User: The target is a STAS/SEC14 domain-containing protein from Sphingomonadaceae: MFELSYDPKRVLLHVVQRGYWSLPVFRDFEAAFLKIHAEIRRTHRHYRVLADCRDYAVQSAEVGEAFASLFTKLMAENHGHYAILAASALNKLQAKRAIPQPNVQVFTDQDAAMAWLFEPGSLPD

The starting nanobody, numbered sequentially like the target, is: EVQLVESGGGVVQPGGSLRLSCAASGFTFSDYSMYWYRQAAGIERELIARINSDGSTYYVDSVKGRFTISRDNSENTMYLQMNSLRAEDTGLYYCAKARDEGAIRIIDIWGQGTLVTVSS

Structure prediction before any mutation:
Amino acid sequence: MFELSYDPKRVLLHVVQRGYWSLPVFRDFEAAFLKIHAEIRRTHRHYRVLADCRDYAVQSAEVGEAFASLFTKLMAENHGHYAILAASALNKLQAKRAIPQPNVQVFTDQDAAMAWLFEPGSLPD
Amino acid sequence: EVQLVESGGGVVQPGGSLRLSCAASGFTFSDYSMYWYRQAAGIERELIARINSDGSTYYVDSVKGRFTISRDNSENTMYLQMNSLRAEDTGLYYCAKARDEGAIRIIDIWGQGTLVTVSS
Repeated sequence: MFELSYDPKRVLLHVVQRGYWSLPVFRDFEAAFLKIHAEIRRTHRHYRVLADCRDYAVQSAEVGEAFASLFTKLMAENHGHYAILAASALNKLQAKRAIPQPNVQVFTDQDAAMAWLFEPGSLPD
Repeated sequence: EVQLVESGGGVVQPGGSLRLSCAASGFTFSDYSMYWYRQAAGIERELIARINSDGSTYYVDSVKGRFTISRDNSENTMYLQMNSLRAEDTGLYYCAKARDEGAIRIIDIWGQGTLVTVSS
């Protein structure tokens, strides 16, 4: 399951991703993310993301490939800081290997993620 | 006019309890997700709990098991019961409202905040 909450005052999208997804669930997530991405960008070129993936299971290869394609599309346009919360140091290492984008970081500590999301340069021009 | 007014903040000792209230007006309260945020000194405000229109809830890990969000749709009021309070719970507590309900929620209205101080 997933939830998206956007805070326009802080230009921050909060994403919660949980469980093991079917492809239909992923397609619903993709549509929702692309919709909010387009809406935010009517007023901001870049935005911050906090993606809480601490309860997100390892996905099938099909969902994983679809997610990688979505992520590539999003990051082509959004260069704001994108923080991923992972449950463990092992999950952090695996996520870092899969996501080479310089504006994406993986954390196990939410306070560290929040500090990084709001440091200077977290929303480029 | 849409308004959210927080109350119930104060000074408590570690291990103590407080109950915060968020009185809502100017919209159909029962149709919307409601949020509690917390802002500690020197940090951006952070989500701590959400209650959806259907009564389902979300908590961040740091408050799970200690805080309970609830709503009374007949009184247009959301609550936050805070138990086992710690020094790190000190901060300004805001309620907030989303303008939409569903998979995408955009926060459009904030209260002024109520101060909670946890100190010996």

Advisor: All structures and binding effects here are computed estimates that experiments have yet to confirm.

User: Hypothetically, would D100V make the nanobody bind worse or better?

Advisor: Better, by prediction, so this becomes the parent, the design that further edits build on. Neither residue at this CDR3 position steadily touches the target. Nearby, binder Arg105 and Ile107 gain contact with target Ser5 and Asp7, while binder Arg99 loses its salt bridge to target Glu39. The benefit may come indirectly, from the loop resettling.

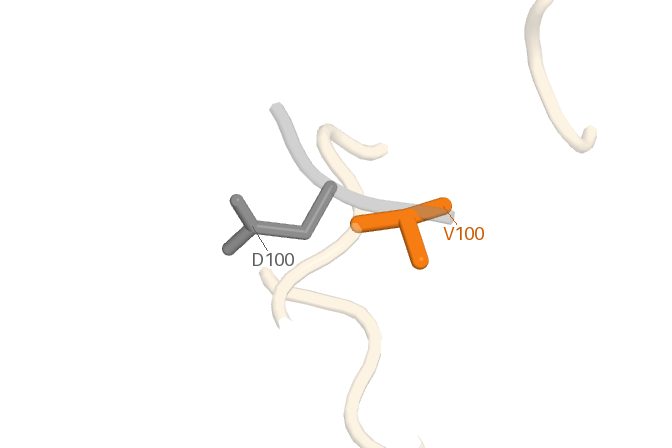
D100V, old side chain gray and new orange, with no target residue (blue in other close-ups) near enough to draw. Throughout, dashed lines are the polar contacts of just the one model drawn; the text counts only contacts that most of the models share.

User: Does I106Y retain less affinity than the parent?

Advisor: Yes, far less is predicted. Ile106 in CDR3 nestles against target Tyr6, Pro8 and Ile36. The tyrosine variant cannot be placed reliably, perhaps because its ring is too large for that hydrophobic patch.

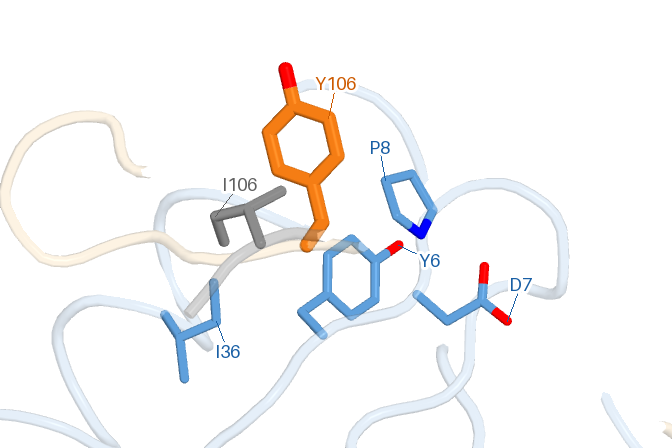
I106Y laid onto the parent's pose, with target Tyr6, Pro8 and Ile36.

User: Does I104L make the binder stick better?

Advisor: No, modelled binding is much worse. Ile104 in CDR3 lies against target Leu4, Ala32, Lys35 and Ile36, and leucine yields no dependable pose. The two side chains are equal in size, so branching probably matters in this groove between strand and helix.

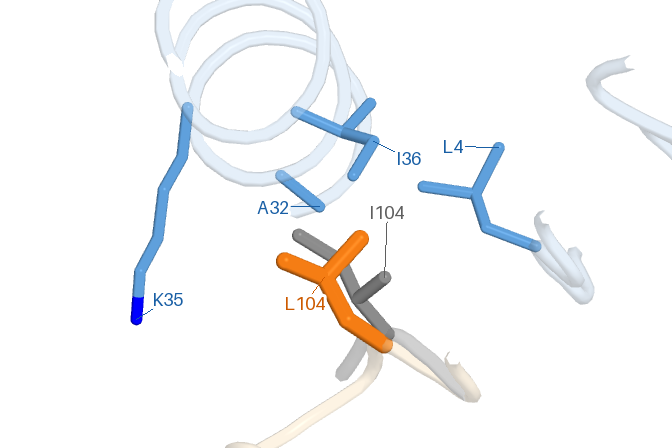
I104L with target Leu4, Ala32, Lys35 and Ile36.

User: Could M34S/I107V boost binding?

Advisor: No, predicted binding stays about level, and the parent is kept. Position 34 in CDR1 has no steady contact either way. In CDR3, Val107 preserves isoleucine's backbone hydrogen bond to target Tyr6 and its contact with Asp7.

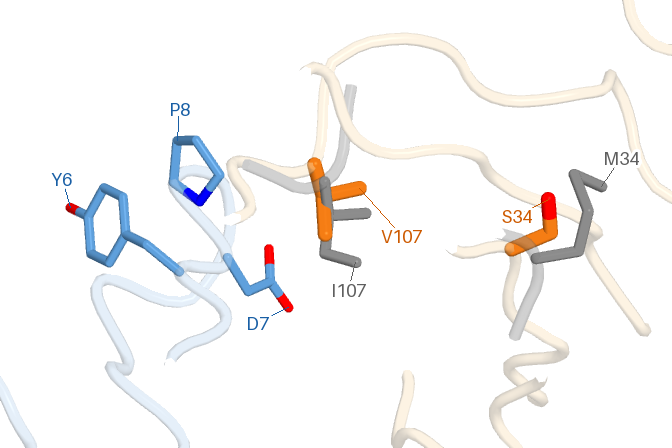
M34S/I107V with target Tyr6, Asp7 and Pro8.

User: In what direction, if any, would Y58D move binding?

Advisor: Downward, in the prediction. Tyr58 in CDR2 rests on target His14 and Val16 and hydrogen-bonds to Asp52. Aspartate trades these for a salt bridge to target Arg18, but sits near the like-charged Glu3, and binder Tyr35 loses hold of target Ser5. The bridge apparently cannot repay those costs.

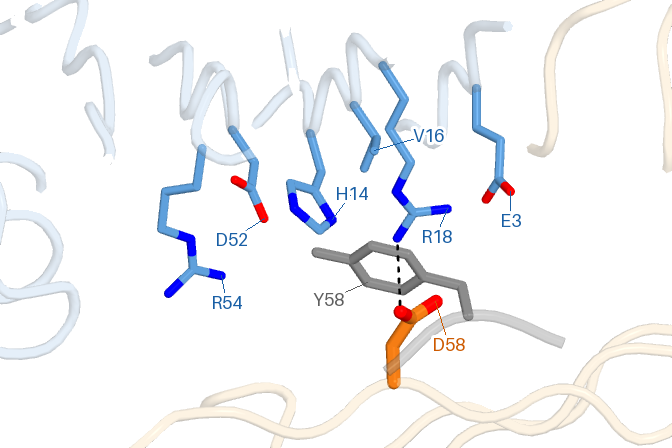
Y58D with target Glu3, His14, Val16, Arg18 and Asp52.

User: Would I107Y make binding worse or better?

Advisor: Far worse, as modelled. The variant has no trustworthy pose, whereas binder Ile107 pairs its backbone with target Tyr6. Valine kept that pairing, so the position may need a compact, beta-branched residue suited to a strand.

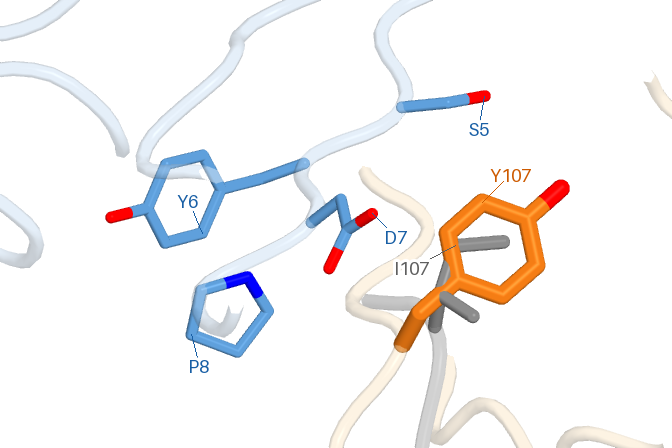
I107Y with target Ser5, Tyr6, Asp7 and Pro8.

User: Does S33A/A103M retain less affinity than the parent?

Advisor: No, it is predicted to hold more and becomes the parent. Position 33 in CDR1 makes no steady contact before or after. In CDR3, Ala103 touches target Phe2, while the longer methionine also reaches Asp28. Binder Asp61 gains a backbone hydrogen bond to target Gln110 too. Added packing may help, but this round cannot separate the edits.

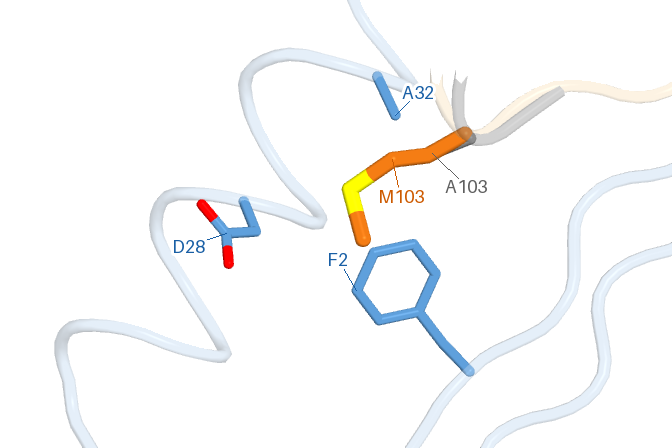
A103M with target Phe2, Asp28 and Ala32.

User: Does R99K help the binder stick?

Advisor: No, computed binding is worse. Neither arginine nor lysine at this CDR3 position steadily engages the target, so the contacts leave the loss unexplained.

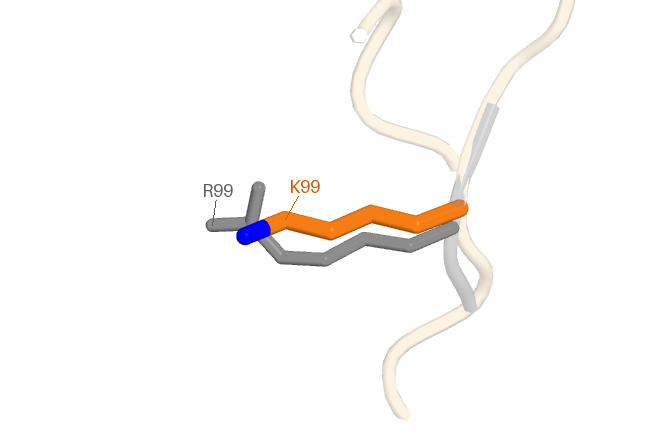
R99K, with no target residue near enough to draw.

User: Could R50S/R105Y boost affinity?

Advisor: No, it is expected to reduce it sharply. Arg50 in CDR2 and Arg105 in CDR3 both form salt bridges to target Glu3, and the latter's backbone pairs with target Leu4 and Tyr6. No reliable pose emerges without them. Losing charge complementarity is a plausible cause, though neither edit is isolated.

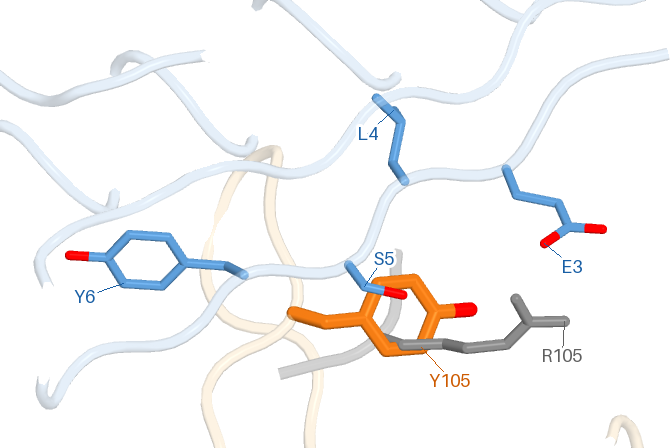
R105Y laid onto the parent's pose, with target Glu3, Leu4, Ser5 and Tyr6.

User: Which way, if any, would N52V move binding?

Advisor: Steeply downward, by prediction. Asn52 in CDR2 hydrogen-bonds to target Glu3. Valine's side chain cannot, which may be why the variant's placement is uncertain.

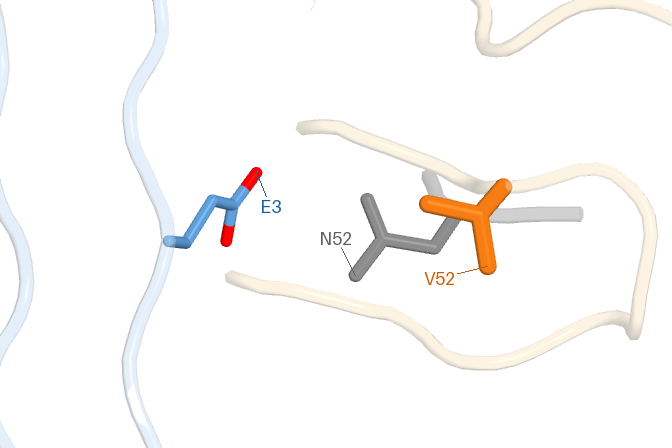
N52V with target Glu3.

User: Hypothetically, is binding worse or better with S30D?

Advisor: Worse, as computed. Neither residue at this CDR1 position has a steady target contact. Binder Lys64 no longer sits near target Arg54, but separating like charges does not explain a loss.

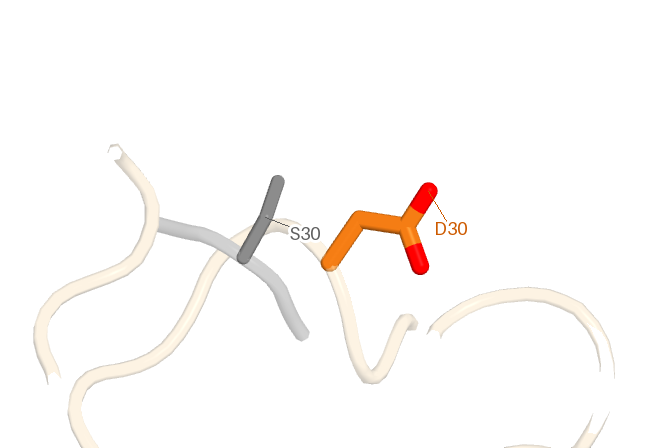
S30D, with no target residue near enough to draw.

User: Does E101D retain less affinity than the parent?

Advisor: No, its predicted affinity is higher, making it the new parent. Glu101 in CDR3 sits near target Glu39, another negative charge. The shorter aspartate instead forms a salt bridge with target Lys35, apparently exchanging repulsion for attraction along the same helix.

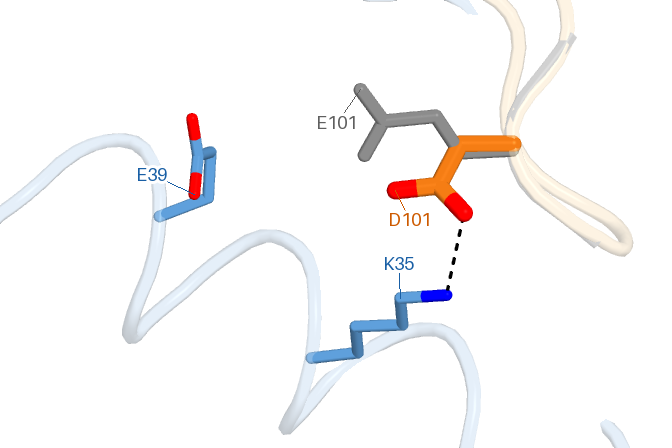
E101D with target Lys35 and Glu39.

User: Does D101Y make the binder stick better?

Advisor: No, modelled binding is far worse, with no dependable pose. Tyrosine lacks the charge that pairs with target Lys35, and its bulk may also interfere.

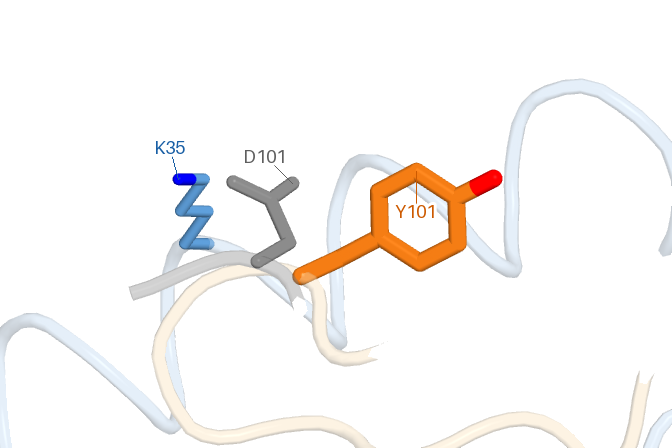
D101Y laid onto the parent's pose, with target Lys35.

User: Could D101Y/M103S boost binding?

Advisor: No, a large reduction is predicted. Binder Tyr101 loses the bridge to target Lys35. Binder Ser103 still touches target Phe2 and gains a backbone hydrogen bond to Leu4, but no longer reaches Asp28. Since D101Y alone fares badly, serine's own effect is unclear.

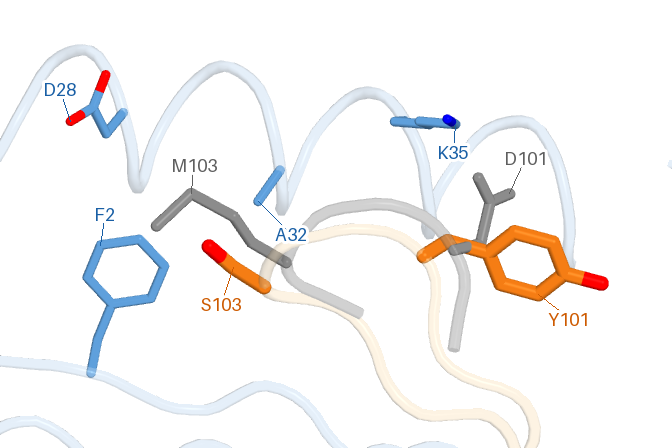
D101Y/M103S with target Phe2, Asp28 and Lys35.

User: In what direction, if any, would R50L/Y58N move binding?

Advisor: Far downward, in the prediction. Binder Leu50 gives up arginine's salt bridge to target Glu3 and hydrogen bond to His14. Binder Asn58 only grazes target Arg18, where tyrosine engaged His14, Val16, Asp52 and Gln110. Either CDR2 loss could contribute.

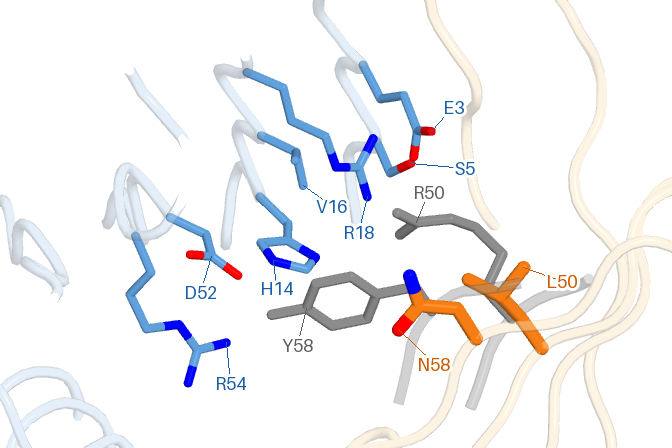
R50L/Y58N with target Glu3, His14, Val16, Arg18 and Asp52.

User: Would I106M make binding worse or better?

Advisor: Much worse, as modelled. Methionine keeps contact with target Tyr6 and Ile36 but loses Pro8, and binder Met103 slips off target Asp28. Together with I106Y, this suggests that the site needs isoleucine's shape as well as its hydrophobicity.

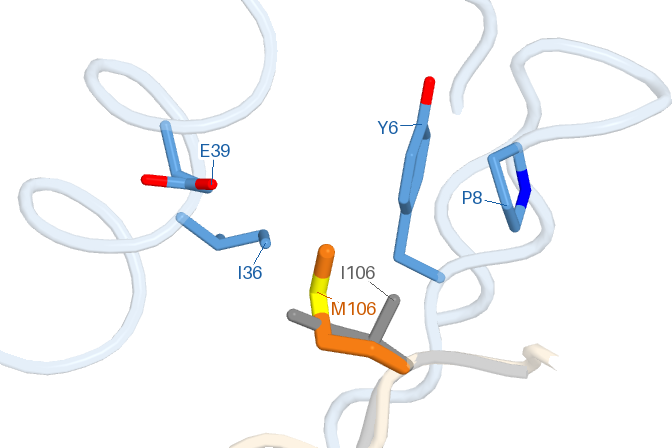
I106M with target Tyr6, Pro8, Ile36 and Glu39.

User: Does I104N retain less affinity than the parent?

Advisor: Yes, far less is expected, and the parent stays. Binder Ile104 fits against target Ala32, Lys35 and Ile36, while the asparagine variant cannot be placed with confidence. Polarity probably hurts, but leucine also fared badly, so shape seems to count too.

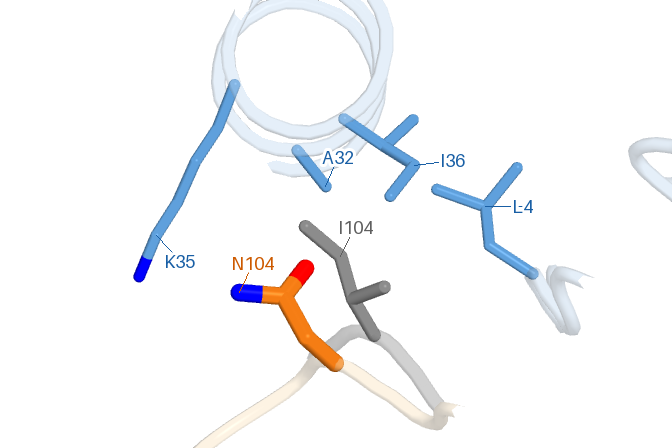
I104N laid onto the parent's pose, with target Leu4, Ala32, Lys35 and Ile36.

User: Which design is best overall?

Advisor: The one carrying S33A/D100V/E101D/A103M, which has a confidently modelled interface and is predicted to bind far better than the start: EVQLVESGGGVVQPGGSLRLSCAASGFTFSDYAMYWYRQAAGIERELIARINSDGSTYYVDSVKGRFTISRDNSENTMYLQMNSLRAEDTGLYYCAKARVDGMIRIIDIWGQGTLVTVSS

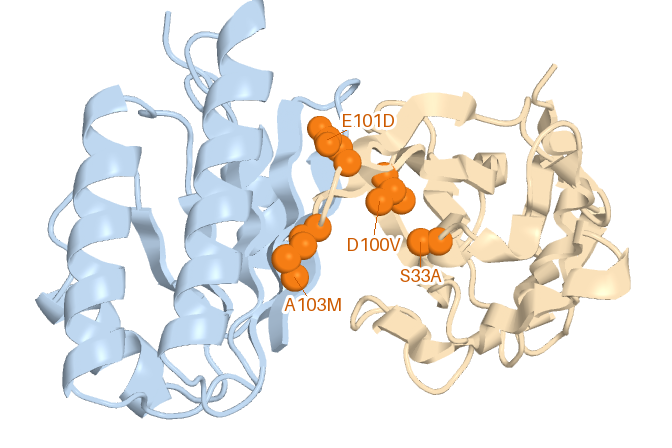
The final complex, target pale blue and binder pale orange, with side chains that differ from the start as orange spheres.

User: What does this target want from a binder?

Advisor: The predictions favor a CDR3 whose backbone, at positions 105 and 107, pairs with the target strand at Leu4 and Tyr6. They prefer isoleucine at binder positions 104 and 106, facing the hydrophobic surface around target Ile36, and isoleucine or valine at 107.

Around that core, they favor binder Arg50, Asn52 and Arg105 near target Glu3, binder Tyr58 over target His14 and Val16, and a short acidic residue at 101 for target Lys35. Binder Val100 and the Ala33/Met103 pair are also preferred, as is keeping Ser30 and Arg99, for less clear reasons.

They argue against tyrosine at binder positions 101, 106 or 107, against stripping away the partners of target Glu3 or the ring of binder Tyr58, and against even conservative swaps of the binder's Ile104 and Ile106.